User: The target is a DUF2345 domain-containing protein from Acinetobacter rongchengensis: MSLFAIQDVKWVAAQGKFSIHVQSNGMDILTKQDIQISSVDGQIVITAPNGISIKSRNSEIKLDDAGIGLITSHVLEHKAGQHVFKTGSIIDFERIHLPDIKNPYIVQYLVRNKENENLINRPFILIDEQGNVQKGKTDNKGFMNLKTTPSSQMVAARVMPSEIEEATEEEVEKE
The starting minibinder is: GPLIRIVITIDEEDDTITVSAEVVREDGEVTDSHTVTRPRSVPRFWVVSRIRPDGEVTVRIFFEN

Backbone model:
């Protein structure tokens, strides 16, 4: 899957979290102009076990297992209300683990009313993260009768009144 | 693989609709839930589940005008 836009692309998680996982390879973020990264009320945490390098044309801030490098061919300026030099301390390094994607889960969707009565013959639409659409009606036990089992990815499901049988494509294809 | 059940409960009253969703594991444990109430005039909703490969599952409900 590829996304291509001639104009702007905007992603908003209004009430939830936005996450990006690259399980087997790296990630590139390249822009011709500025990158802005901001947290209004929180912090920004950058973690890499094999090193972090922040580099401009003539200067670098480098963190690795050998230490911290402040490297420049120009001025290294130290302006502070106080300068404190102490012996070193051990830091805790929390390793981040990616989940195993070879073990997919079996997912069932059950639809019921407040009386715990299973709702049968209810039209549904299910869209997976890749934009695959499944349409159907709940079975005689109230389960969505899926032609394929959804993967361990993000899935959106909608249940319709029984008299509505046609479904429309969903927000994954918008914007 | 392991079974995960998303249980969607729809409660339609005269003036409101309440939708709740629960993540139910094989042993019956509910590990996440979300409930939203809106006016009956807003009938379209989505239940969005996120199923991570490690088995963490979350669920959220969004209404659409």
């Amino acid at each position: 899957m590829s996304l291509f836009a001639i104009q702007d692309v905007k992603w908003v998680a209004a009430q939830g979290k936005f996450s990006i996982h690259v399980q087997s390879n790296g990630m590139d973020i390249l822009t011709k102009q500025d990158i802005q990264i901001s947290s209004v009320d929180g912090q920004i945490v950058i973690t890499a076990p094999n090193g972090i390098s922040i580099k401009s044309r003539n200067s670098e801030i480098k963190l690795d297992d050998a230490g911290i490098g402040l490297i420049t061919s120009h001025v290294l300026e130290h302006k502070a209300g106080q300068h404190v030099f102490k012996t070193g301390s051990i830091i805790d390094f929390e390793r981040i683990h990616l989940p195993d994607i070879k073990n997919p889960y079996i997912v069932q969707y059950l639809v019921r009313n407040k009386e715990n009565e299973n709702l049968i013959n209810r039209p549904f639409i299910l869209i997976d993260e890749q934009g695959n659409v499944q349409k159907g009606k709940t079975d005689n036990k109230g389960f969505m009768n899926l032609k394929t089992t959804p993967s361990s990815q993000m899935v959106a499901a909608r249940v319709m009144p029984s008299e509505i049988e046609e479904a429309t494509e969903e927000e994954v294809e918008k914007e | 693989g392991p079974l995960i059940r998303i249980v969607i409960t729809i409660d339609e009253e005269d003036d409101t609709i309440t939708v709740s969703a629960e993540v139910v594991r094989e042993d019956g444990e509910v590990t996440d839930s979300h409930t939203v109430t809106r006016p009956r005039s807003v009938p379209r909703f989505w239940v969005v589940s996120r199923i991570r490969p490690d088995g963490e599952v979350t669920v959220r409900i969004f209404f659409e005008n």
Where do they meet?

Model: Binder strand 1 pairs with the target's backbone from I106 to R112, and strand 4 from Q153 to A157. The binder has 65 residues, so higher numbers always mean the target. All structures and binding changes here come from computation, not measurement. Each candidate mutates the template, the best design so far.

User: The first candidate combines P2V, I8V, V48A and R50N. P2 meets Y105 and I106, I8 pairs with L110 and R112, V48 touches M154 and A156, and R50 grazes Q153 and M154. Is predicted binding gained or reduced?

Model: Greatly reduced. No reliable complex emerges, and no single mutation can be blamed.

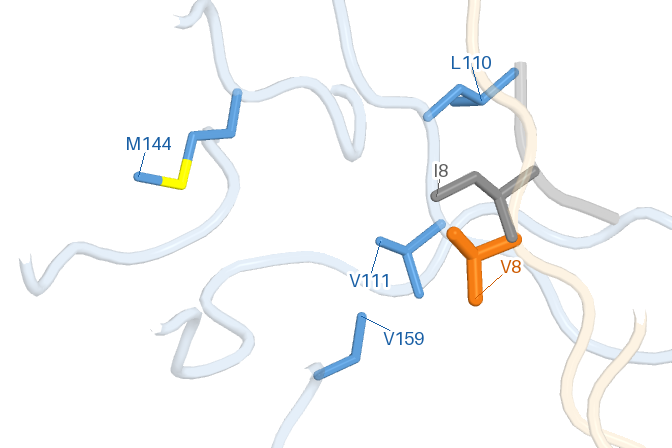
I8V near target L110, V111, M144 and V159, with the old side chain gray, the new orange and target residues blue. Throughout, dashed lines are the polar contacts of just the one model drawn; a bond that most other predictions lack is treated as absent in the text.

User: I4 meets Y105, I106 and Q108, V7 touches L110 and R112, D11 salt-bridges K114, and P53's backbone bonds to Y105. Good or bad for binding: I4V, V7E, D11S and P53I?

Model: Bad, by prediction. E7 gains a salt bridge to R112, but S11 lacks the one to K114, and V4 loses Y105 and I106. The losses may outweigh the gains.

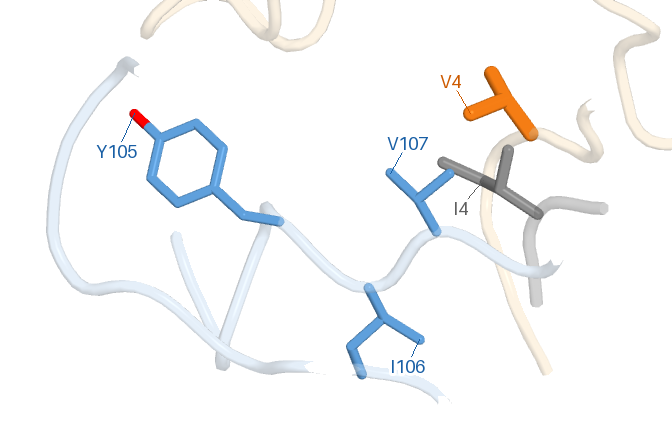
I4V beside target Y105, I106 and V107.

User: I6 meets Q108, Y109 and L110, V47 pairs with A157, R50 skims M154, and D54's backbone bonds to Y105. Following I6R, V47L, R50K and D54S, how does binding compare with the template's?

Model: It is predicted to be far worse. The binder has no dependable placement, leaving the cause unresolved.

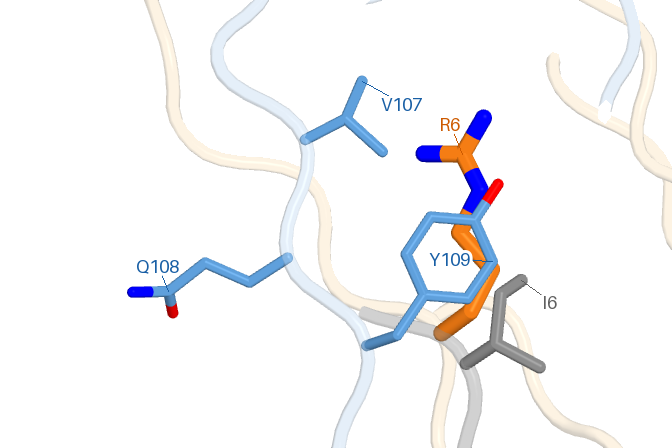
I6R beside target V107, Q108 and Y109.

User: I51 rests against V107 and pairs with Q153. Would I51F bind more weakly or more strongly?

Model: More weakly, the prediction says. F51 adds V155, but binder R5 and T9 lose L110 and N113, so the larger ring may shift strand 1.

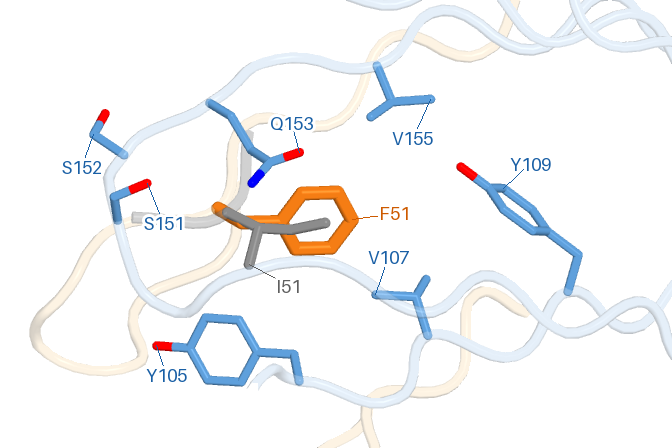
I51F among target Y105, V107, Q153 and V155.

User: I8 makes backbone hydrogen bonds with L110 and R112. Is predicted binding gained or reduced with I8D?

Model: Sharply reduced, with no trustworthy complex. Aspartate suits strands poorly and would probably bury a charge near hydrophobic M144 and V159.

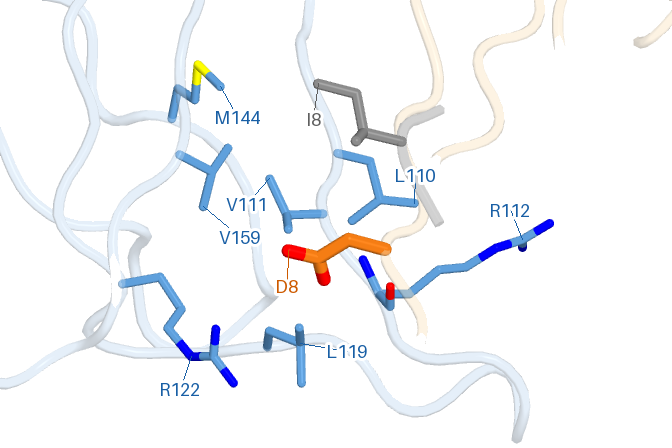
I8D laid onto the template's pose, near target V111, M144 and V159.

User: I4 lies against Y105 and pairs with I106 and Q108. Good or bad for binding: I4L?

Model: Very bad, as modelled. L4 keeps the pairing but trades Y105 for V107, while hydrogen bonds from P2 to I106 and S49 to Y109 vanish. Contact with Y105 may help seat this end of the strand.

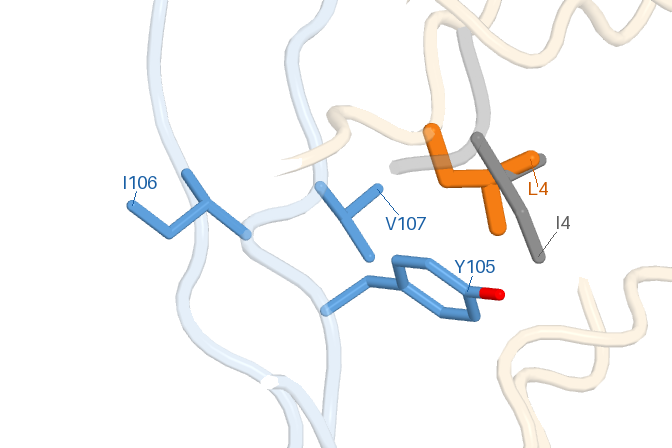
I4L beside target Y105, I106 and V107.

User: I6 leans on Y109 and pairs with Q108 and L110. Following I6R alone, how does the candidate compare?

Model: It is predicted to bind worse. R6 keeps those contacts, but S49 loses its bond to Y109 and I51 moves from V107 to Y105. Arginine may disturb the packing between the two strands.

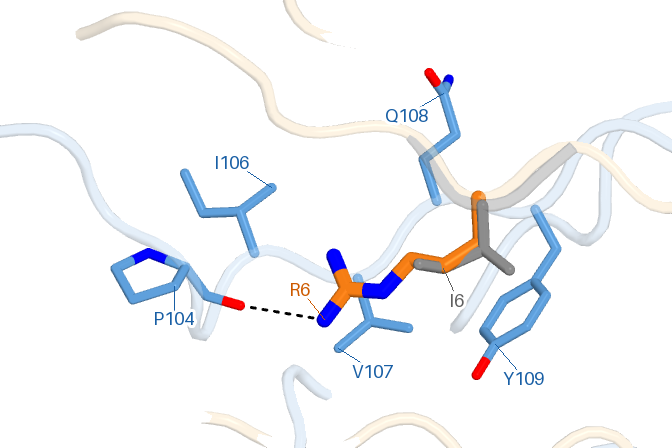
I6R near target I106, V107, Q108 and Y109.

User: Would I51E, replacing the isoleucine that meets V107 and Q153, bind more weakly or more strongly?

Model: Much more weakly, by prediction, with no settled placement. A carboxylate probably fares badly beside hydrophobic V107.

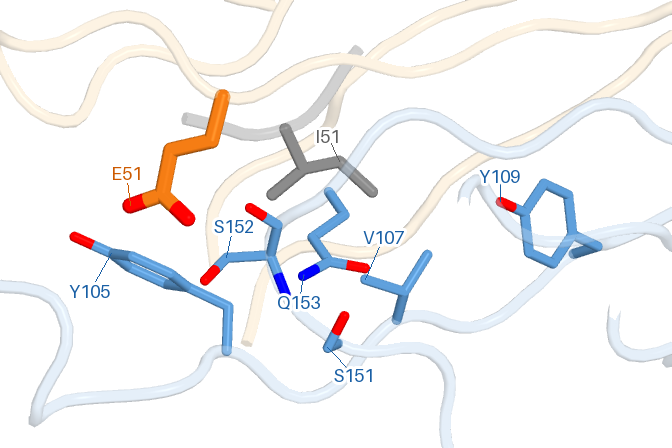
I51E laid onto the template's pose, near target Y105, V107 and Y109.

User: V47 pairs with A157. Is predicted binding gained or reduced with V47E?

Model: Heavily reduced, and the complex becomes uncertain. Valine favors strands, and charged glutamate may unsettle pairing along this nonpolar stretch.

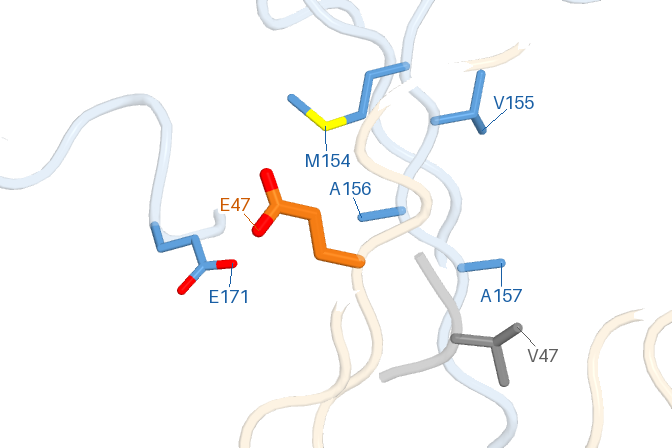
V47E laid onto the template's pose, near target V155, A156 and A157.

User: I8 pairs with L110 and R112, E22 grazes R112, S49 bonds to Y109 and V155, and R50 brushes Q153 and M154. Good or bad for binding: I8M, E22K, S49G and R50S?

Model: Bad, as computed. M8 reaches M144 and V159, K22 has no lasting contact, and S50 stays marginal. G49 loses the Y109 bond and may loosen the strand, though its effect is not isolated.

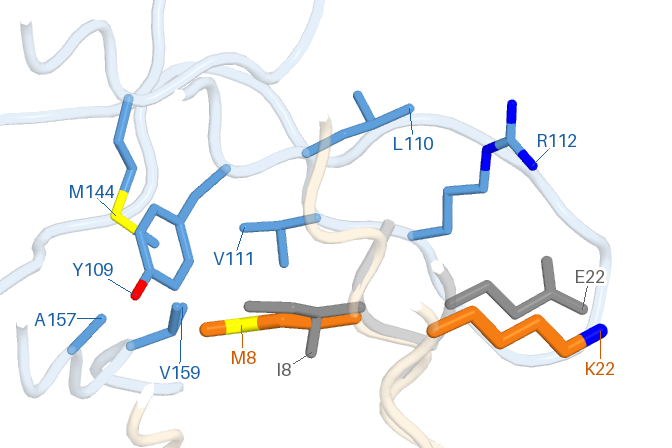
I8M and E22K with target R112, M144 and V159.

User: R50 only skims Q153 and M154. Following R50L alone, how does binding compare?

Model: It is predicted to be far worse, with no reliable arrangement. Arginine's faint contacts do not explain this.

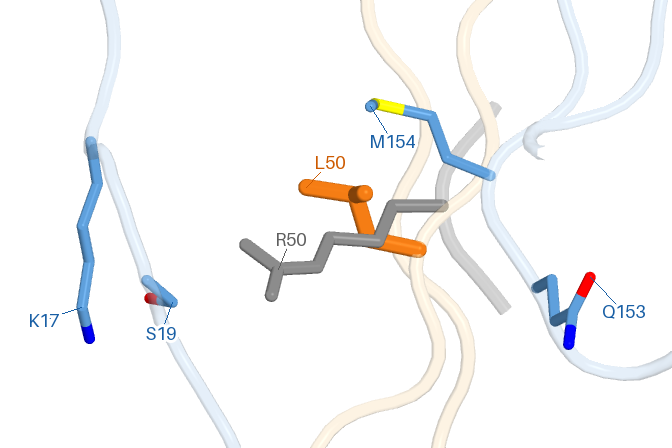
R50L laid onto the template's pose, near target Q153 and M154.

User: F45 just brushes A157, R158 and V159. Would F45W bind more weakly or more strongly?

Model: More strongly, by prediction, so it joins the template. W45 settles against R158 and V159, suggesting that the larger ring bridges a gap.

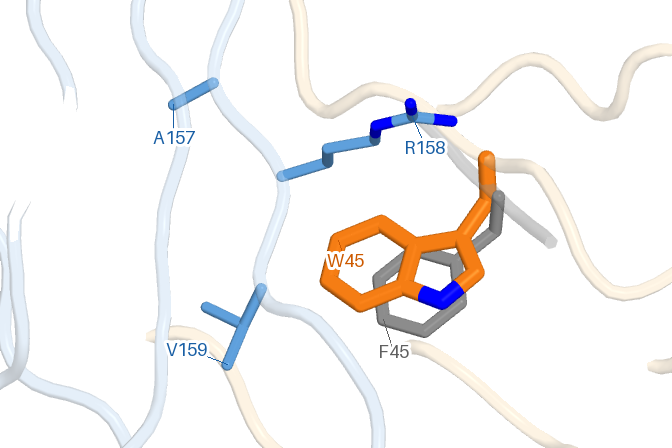
F45W beside target A157, R158 and V159.

User: In this template, I51 only pairs with Q153. Is predicted binding gained or reduced with I51F?

Model: Reduced. F51 adds V107, V155 and a backbone bond to S152, but R5 loses F143 and S49's side chain releases V155's backbone. Fitting the ring seems to carry costs elsewhere.

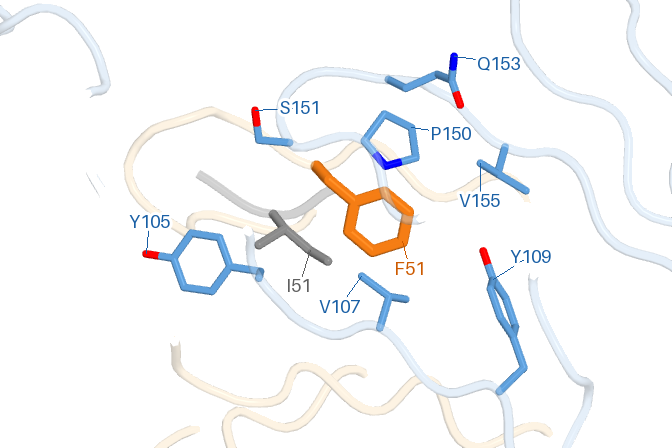
I51F among target Y105, V107, Q153 and V155.

User: T9 touches N113, V47 pairs with A157, S49 bonds to Y109 and V155, and P53 touches S152. Good or bad for binding: T9S, V47W, S49E and P53A?

Model: Very bad in the prediction, which finds no convincing complex. Bulk at 47 or charge at 49 could disrupt strand 4, but the effects cannot be separated.

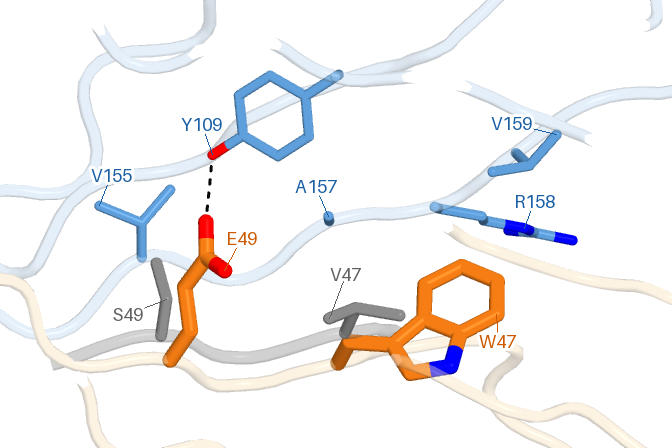
S49E and V47W near target Y109, V155 and A157.

User: I4 meets Y105, I106 and Q108, W45 touches R158 and V159, I51 pairs with Q153, and I61 has no persistent contact. Following I4R, W45F, I51F and I61T, how does the candidate compare?

Model: It is predicted to bind better and becomes the template. R4 keeps I4's contacts, plausibly laying its long stem against Y105. F51 now nestles against Y105 as well as V107 and V155. F45 touches V159 and bonds through its backbone to R158, while T61 stays off the interface. Since I51F alone sets the starting design back, I4R, I61T or both apparently make the difference, perhaps by helping F51 engage Y105.

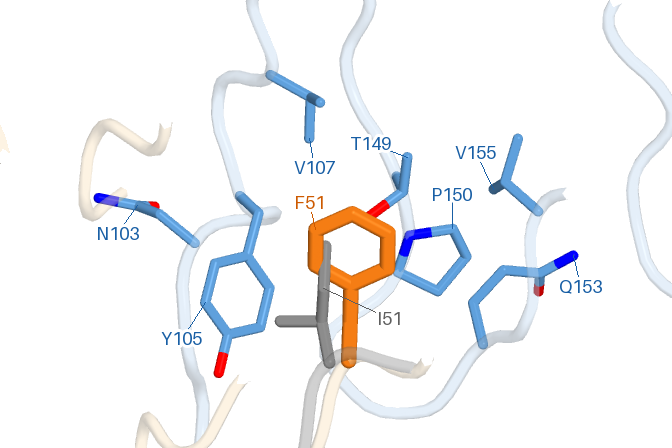
I51F among target Y105, V107, Q153 and V155.

User: F45 now meets R158 and V159. Would F45W on this template bind more weakly or more strongly?

Model: More weakly, as modelled. W45 touches both but loses the backbone bond to R158, and R5 no longer rests against Q108. Tryptophan's earlier benefit seems to depend on the surrounding sequence.

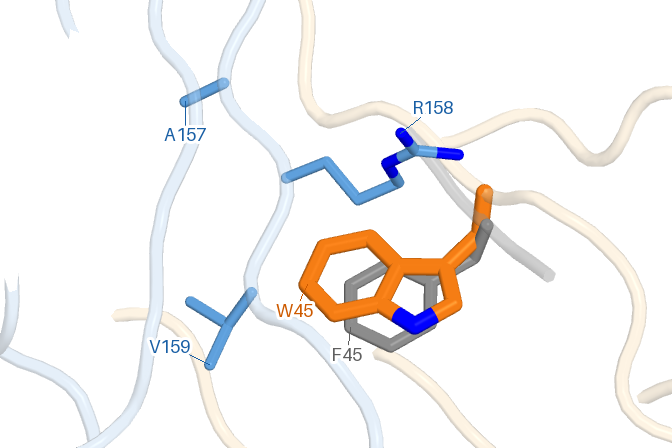
F45W beside target A157, R158 and V159.

User: G1 makes a backbone hydrogen bond with P104. Is predicted binding gained or reduced with G1M?

Model: Reduced. M1 lies against P104, Y105 and I106 but gives up that bond, which may need glycine's flexibility.

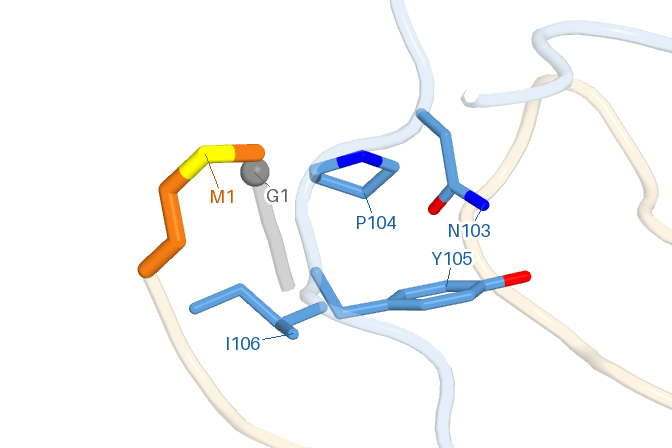
G1M near target P104, Y105 and I106, with the old binder laid onto the new pose.

User: Which design is best overall?

Model: The one carrying I4R, I51F and I61T, predicted to bind far better than the start, with a confidently modelled interface: GPLRRIVITIDEEDDTITVSAEVVREDGEVTDSHTVTRPRSVPRFWVVSRFRPDGEVTVRTFFEN

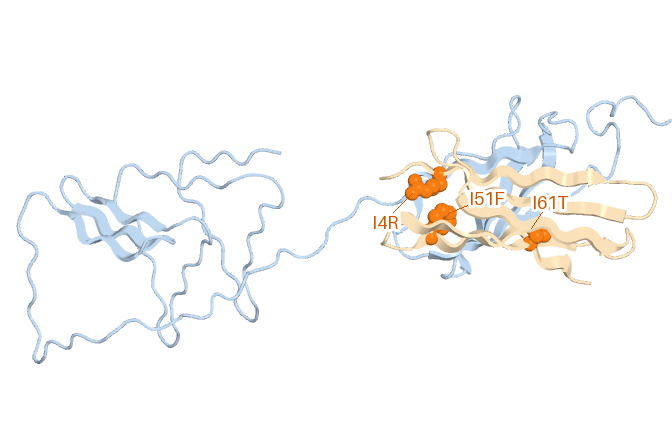
The final complex, with the target pale blue, the binder pale orange and side chains differing from the start as orange spheres.

User: What does this target want from a binder?

Model: The predictions favor backbone pairing along both target edges, through binder positions 2, 4, 6, 8 and 10 on one side and 47, 49 and 51 on the other. They favor hydrophobic strand formers at I6, I8 and V47, and a side chain at 4 that stays against Y105. Phenylalanine at 51 succeeds only alongside R4 and T61, and in that setting 45 prefers phenylalanine to tryptophan. The best design also keeps W46 against I125 and I127, and salt bridges from D11 and E13 to K114, though none is tested alone.

The predictions disfavor aspartate at 8, glutamate at 47 or 51, arginine at 6, leucine at 4 or 50, and methionine at 1. Extra side-chain contact tends not to pay when it costs existing hydrogen bonds.